Side-chain replacements in a nanobody modelled against a phage repressor protein

The surface covered by the nanobody was a largely helical face of a phage repressor protein from Microbacteriaceae, where small and nonpolar residues lay among glutamates and arginines. All structures and outcomes described here were computed, not measured, and real binding may differ.

Target sequence, possibly a single domain of the protein: MTTYQPRLADTLSRMETRSARFNAAVGKQLRAEIAAGGSNITDMARMIGIARSALDNYVTGKRAIPIPIAYKVCESLGIDPHVVVARAEERFATETRHTAAR

Starting nanobody: QVQLQESGGGLVQPGGSLRLSCAASGDTSSINLVGWYRQAPGHQRELVAVKNSRGTSMYTESVKGRFTISRDNARKMVYLQMNSLKPEDTAVYYCNAKIIIDGPRPSLAIQYWGQGTQVTVSS

Co-folded model of the target and the binder:
Amino acid sequence: MTTYQPRLADTLSRMETRSARFNAAVGKQLRAEIAAGGSNITDMARMIGIARSALDNYVTGKRAIPIPIAYKVCESLGIDPHVVVARAEERFATETRHTAAR
Amino acid sequence: QVQLQESGGGLVQPGGSLRLSCAASGDTSSINLVGWYRQAPGHQRELVAVKNSRGTSMYTESVKGRFTISRDNARKMVYLQMNSLKPEDTAVYYCNAKIIIDGPRPSLAIQYWGQGTQVTVSS
């Protein structure tokens, strides 16, 4: 009988940060979409009614982006939220595979 | 190709109203987002209002409750109804249209601009 579980510490560490990494992927994806949509953080913050520094923290991954904020950014850019989520999932999956392979 | 032409600007007293019009021509069926920007002398151009293809309108905080963006797809027109005008609203107003092209991340936005129409709010 064996109780050995190799890499348990790596698995737990990965799980502990997974939700934070996914949220950061959403924020970073929205930062790219803002620029590509011909907007900027200053205009976007004024449009959605939050401080520029708050939006910057969300879209750089320094703070978790709230779902309502992400939705308003998508509405202002004229893009579907599910497209942004799908692209963020691709970013998240790529980063998770690289982290797991370590 | 899309071409945009604004009209309806002018001189108005504080508290007055103006309706800006933007006539679009060319292949307008792919436009995902319409909007109005403004630029005062010595200032950066700023976003005022947008309307997306789902019909949602959003406004910069300083104009909420006073300005209304609308779109008539049959006539290929975009409007900005400006009420309760203030001297701070004095600027050249530009119509903007965007076509969002899905592709590699991120999306690509093709933008079209009008030539602008002057709005002056003064007593």

Numbering is sequential along each chain and follows no antibody scheme. In the starting model, framework E46 formed a salt bridge with target R46, and framework L47 rested against target D43 and M47. L33 of CDR1 lay against target L77. In CDR2, N52, R54 and T56 made polar contacts with target E75, while M58 nestled among target M47, K72, E75 and S76. CDR3 ran across target A32, E33, A36, G37 and R87. Every replacement was made in the nanobody, and each variant was built on and compared with the incumbent, the best design up to that point.

The first variant, T56Y with Y59F in CDR2, was judged a heavy loss for predicted binding. Nanobody T56 had lain against target E75 and hydrogen-bonded to it, whereas Y59 only grazed target R46 and M47. The variant could not be placed reliably on the target, so its contacts were unknown. A tyrosine ring may have been too bulky for the place of a threonine, but its effect could not be separated from the loss of the hydroxyl at 59.

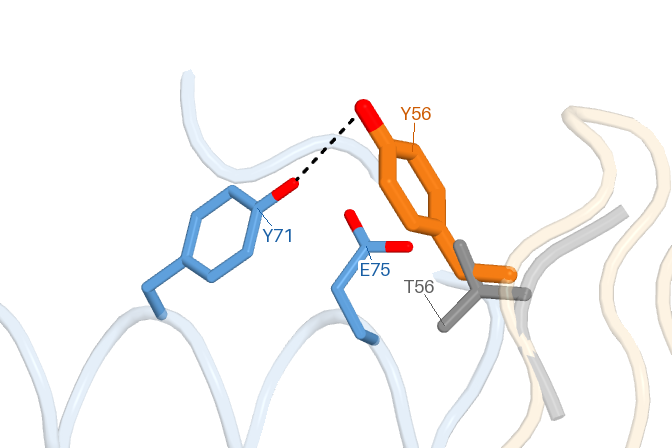
T56Y beside target Y71 and E75, with the old side chain in gray, the new one in orange and target residues in blue. In every panel, a dashed line is a polar contact in that particular model; the text follows the consensus of the predictions, so the two can differ.

The model suggested that G103D with R105N, in CDR3, left affinity far lower than before. Nanobody G103 had been at the edge of contact with target R87, and R105 had rested against it; afterwards no dependable binding arrangement emerged. The pair added a negative charge and removed a positive one near a surface that carried target E90 as well as arginines. Either the shift in charge or the loss of glycine's flexibility could have been responsible.

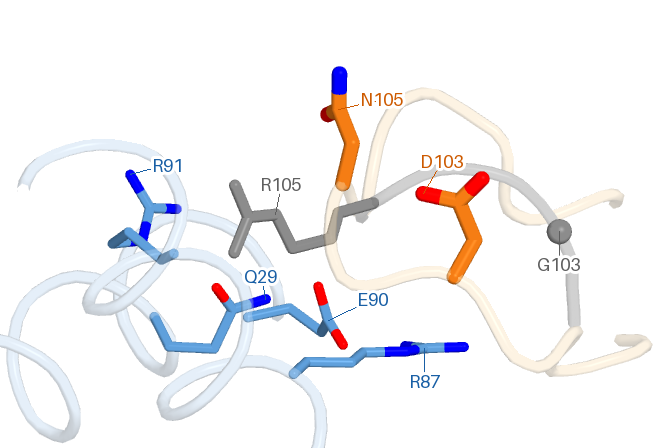
G103D and R105N with target Q29, R87, E90 and R91.

When L33K was modelled in CDR1, the complex was greatly destabilized. The nanobody's leucine had made a nonpolar contact with target L77, and the lysine variant found no convincing position on the target. A charged group is costly to bury against a leucine, which probably explained the result of this single replacement.

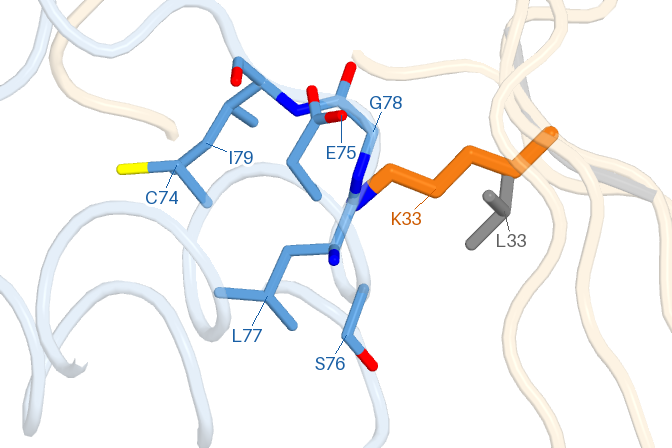
L33K, laid onto the earlier design's pose, with target C74, E75, S76, L77, G78 and I79.

T56K with R105D, compared with the incumbent, was predicted to reduce affinity sharply. Nanobody T56 had engaged target E75 and R105 had engaged target R87, so each new side chain was opposite in charge to its former partner. Even so, the model did not settle on a complex. Charges that look complementary also need the room and geometry to pair, although which replacement did the harm remained open.

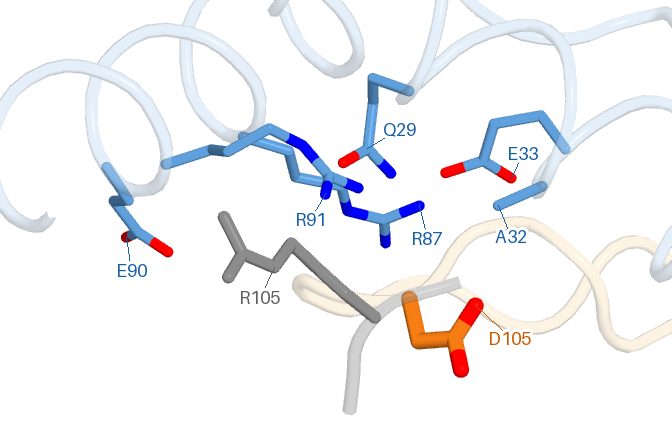
R105D, laid onto the earlier design's pose, with target Q29, A32, E33, R87, E90 and R91.

The effect of Y59L in CDR2 was to boost predicted binding. The tyrosine had skimmed target R46 and M47, and the leucine skimmed only M47. Elsewhere, nanobody E61 came to rest against target G49, and nanobody R54 lost a salt bridge to target D80. With so little direct contact at 59, the benefit may have come from the smaller side chain letting the neighbouring segment settle differently. Y59L was carried forward.

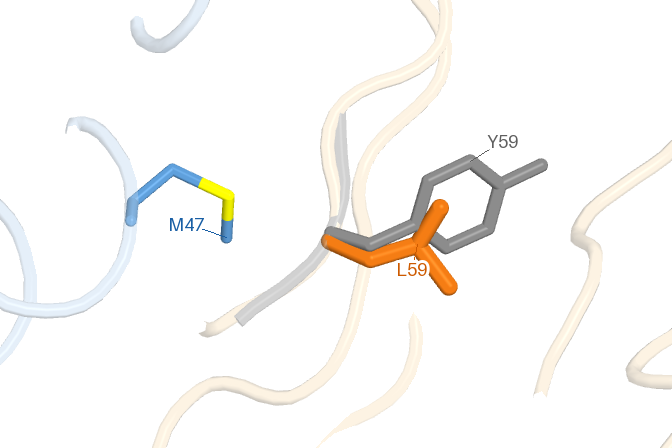
Y59L with target M47.

P104R with P106V, in CDR3, counted as a major win for predicted binding. Nanobody R104 kept the backbone hydrogen bond to target R87 that the proline had made. V106 kept the fit against target A32, E33 and A36 and added a backbone hydrogen bond of its own to R87. Between them, nanobody R105 left R87 and formed a backbone hydrogen bond to target Q29. Proline restricts the backbone and lacks an amide hydrogen, so removing both plausibly let the loop fit the helices more closely while valine preserved a compact nonpolar contact. Neither replacement was tested alone, and both entered the incumbent.

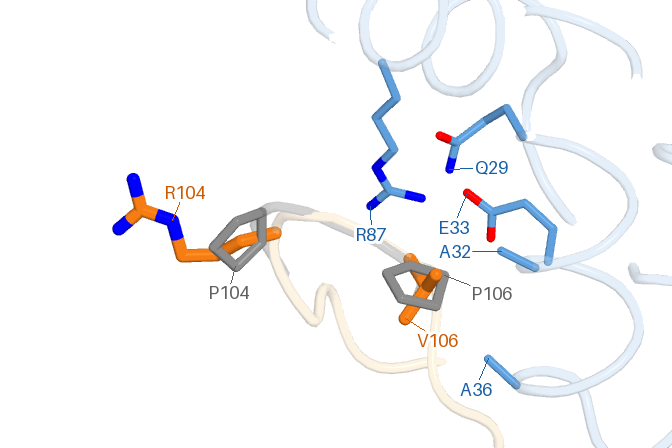
P104R and P106V with target Q29, A32, E33, A36 and R87.

According to the model, N52Q in CDR2 with L108A in CDR3 left affinity much lower than before. Nanobody Q52 retained the asparagine's hydrogen bond to the backbone of target E75 and also pressed against target G78. A108, like the leucine, hardly reached target A36. The backbone hydrogen bond from nanobody V106 to target R87, however, disappeared. The longer amide may have displaced the nanobody, or the leucine may have supported the shape of CDR3; the local contacts alone did not explain so large a drop.

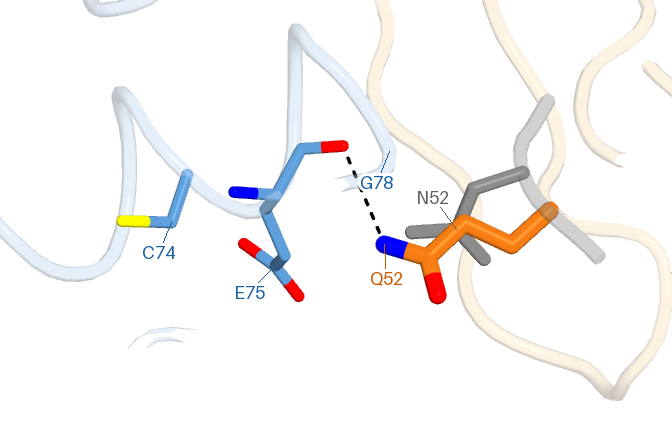
N52Q with target C74, E75 and G78.

When L108R and A109V were modelled together in CDR3, the stability of the complex was essentially unaffected. Nanobody R108 made no lasting contact, giving up the leucine's slight touch on target A36. V109 lay against target A36 and G37 but lacked the alanine's backbone-to-backbone hydrogen bond with A36, and nanobody V106 lost its contact with A36 and its bond to target R87. In exchange, nanobody V50 met target S76, R54 formed a salt bridge with target E75, and S107 gained a hydrogen bond to target E33. Gains and losses apparently balanced, and the incumbent was retained.

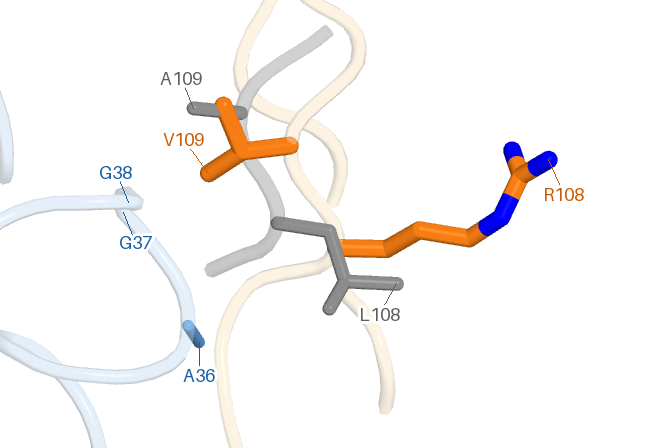
L108R and A109V with target A36, G37 and G38.

R105H in CDR3 was predicted to preserve the affinity of the incumbent. Both arginine and histidine hydrogen-bonded to target Q29 through the nanobody backbone, an interaction that requires no particular side chain. This suggested that, in the loop as it now stood, the arginine's charge mattered little. The replacement was not adopted.

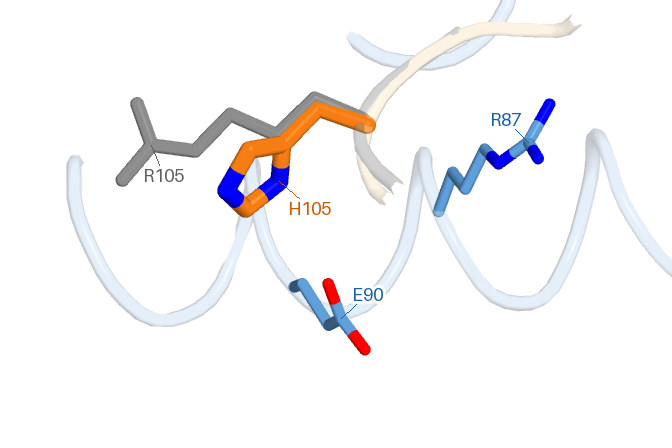
R105H with target R87 and E90.

What L33F did in CDR1 was to weaken predicted binding severely. The phenylalanine kept the leucine's contact with target L77 and extended it to target S76. Nanobody K98 gained a hydrogen bond to the backbone of target G37 and nanobody S107 met target I79, but framework L47 lost a backbone hydrogen bond to target D43. The ring probably shifted the nanobody on the surface, and the extra contacts did not compensate. Taken with L33K, this pointed to a site selective for size and shape as well as nonpolar character.

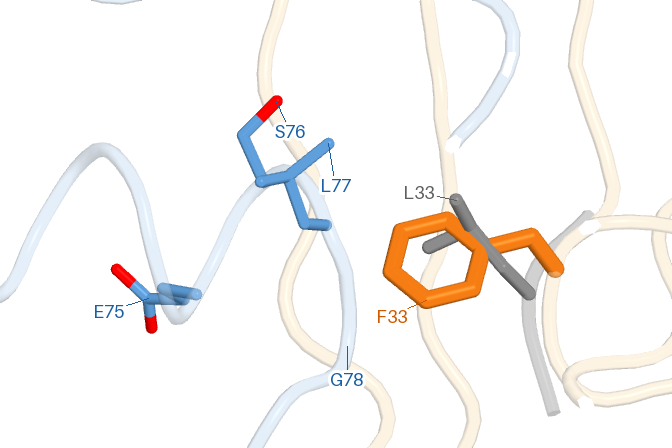
L33F with target E75, S76, L77 and G78.

V106H with S107T, in CDR3, was rated a loss for predicted binding. Nanobody H106 touched only target A36, surrendering the valine's contacts with target A32 and E33 and its backbone hydrogen bond to target R87. T107 kept the serine's bonds to E33 and R87, added another to E33 and reached target I79. The contacts therefore suggested that the larger, more polar histidine was a poor fit over the alanines, though the pairing left this unproven.

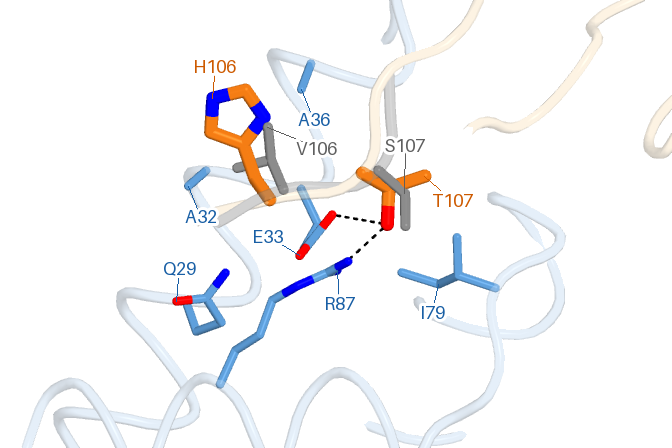
V106H and S107T with target Q29, A32, E33, A36, I79 and R87.

The model indicated that T56V in CDR2 with S107G in CDR3 left affinity far below that of the incumbent. Nanobody T56 had hydrogen-bonded to target E75, while S107 had bonded to target R87 and, through its backbone, to target E33. No trustworthy complex was obtained for the variant. Both replacements removed a hydroxyl, and glycine may also have loosened the loop, but their shares of the damage were unknown.

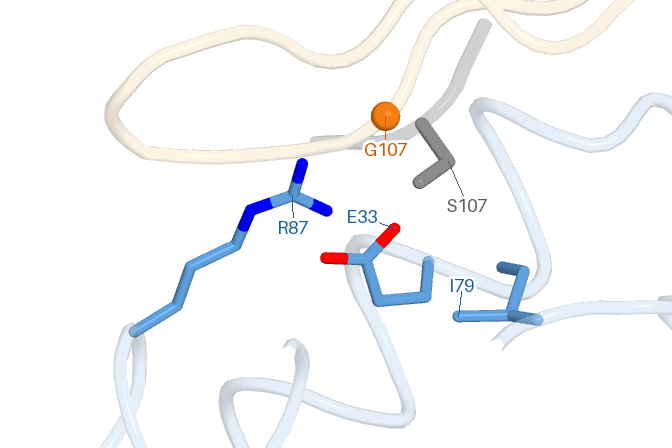
S107G with target E33, I79 and R87.

When V50L in CDR2 and Q111R in CDR3 were modelled, the complex was destabilized. Nanobody L50 made fuller contact with target M47 and S76 than the valine had, and R111 remained as peripheral to target G38 as the glutamine. Nanobody K98 gained a bond to the backbone of target G37. However, framework E46 lost its salt bridge with target R46, and framework L47 lost both its backbone hydrogen bond and its packing with target D43. The added bulk at 50 may have levered the framework away from the target.

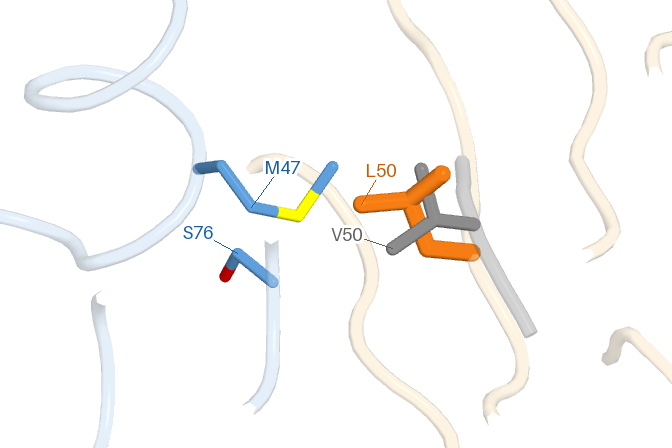
V50L with target M47 and S76.

G103N in CDR3, set against the incumbent, was predicted to leave affinity about the same. The glycine's marginal contact with target R87 gave way to no consistent contact, while nanobody L108 settled against target A36. Glycine was evidently not required in this version of the loop, but asparagine offered no advantage and was not kept.

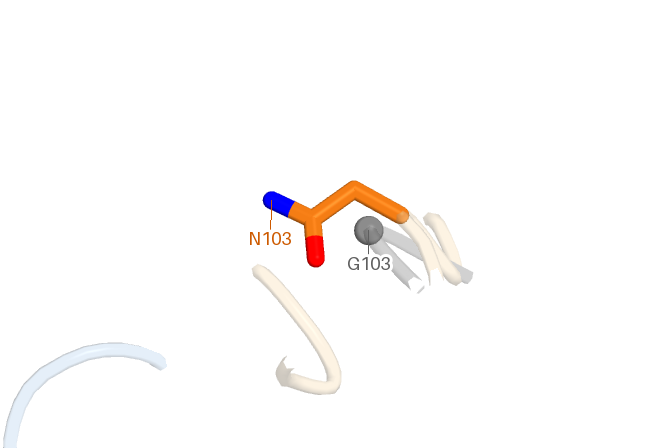
G103N, with no target residue close enough to be drawn.

The net effect of R54A in CDR2 was to leave predicted binding as it was. In the incumbent, the arginine only brushed target E75 and I79, and the alanine made no persistent contact. Nanobody T56 also lost its hydrogen bond and packing with E75 at no evident cost. These contacts thus appeared dispensable, which cautioned against blaming the earlier T56 variants on the lost hydrogen bond alone. The incumbent stood.

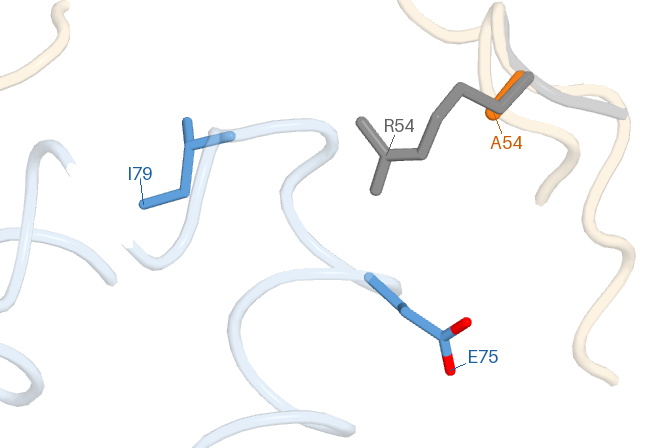
R54A with target E75 and I79.

D102N with G103L, in CDR3, was judged a win for predicted binding. Nanobody N102 gave up the aspartate's salt bridge with target R87 and stayed only in slight contact, whereas L103 formed a backbone hydrogen bond to R87 that the glycine had not. Nanobody T56 no longer lay against target E75. The arginine seemed well served by backbone partners even without the salt bridge, although neither replacement could be credited alone. Both were kept.

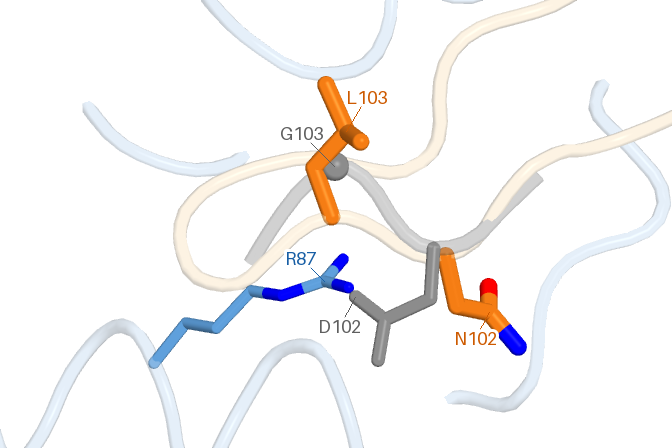
D102N and G103L with target R87.

This variant was the best overall. It carried Y59L, D102N, G103L, P104R and P106V, had a confidently modelled interface, and was predicted to bind far better than the starting nanobody.

Final nanobody: QVQLQESGGGLVQPGGSLRLSCAASGDTSSINLVGWYRQAPGHQRELVAVKNSRGTSMLTESVKGRFTISRDNARKMVYLQMNSLKPEDTAVYYCNAKIIINLRRVSLAIQYWGQGTQVTVSS

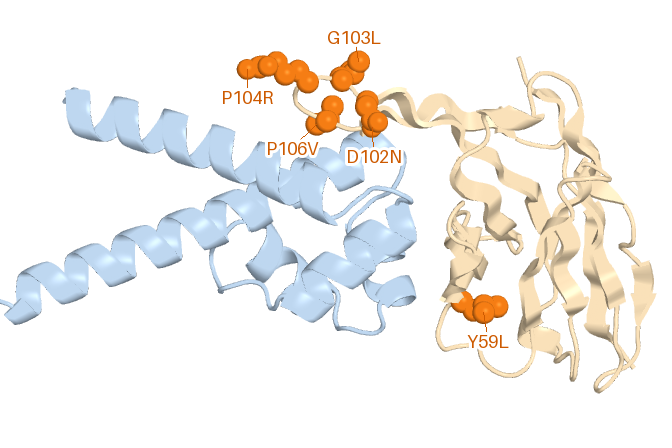
The whole final complex, with the target in pale blue, the nanobody in pale orange and the side chains that differ from the start as orange spheres.

The predictions favored a CDR3 whose backbone could hydrogen-bond extensively to the target. In the final model, nanobody L103, R104, V106 and S107 converged on target R87, and R104 also formed a salt bridge with target E90. The backbones of nanobody R105, S107 and A109 bonded to target Q29, E33 and A36, respectively. The preferred loop had no proline at 104 or 106, a compact nonpolar side chain at 106 over target A32 and A36, and a small hydroxyl-bearing one at 107. Nanobody positions 54, 103, 105 and 108 tolerated at least some change.

Elsewhere, the predictions favored leucine at nanobody position 33 against target L77, leucine over tyrosine at 59, and retention of N52 beside the backbone of target E75. Nanobody L47, V50, M58 and T60 surrounded target M47, I100 covered target G78 and I79, and E46 paired with target R46. The clearest replacements to avoid were lysine and phenylalanine at nanobody position 33. On the weaker evidence of paired replacements, the predictions also disfavored larger side chains at 50, 52 and 106, substitution of T56, glycine at 107 and added negative charge at 103 or 105.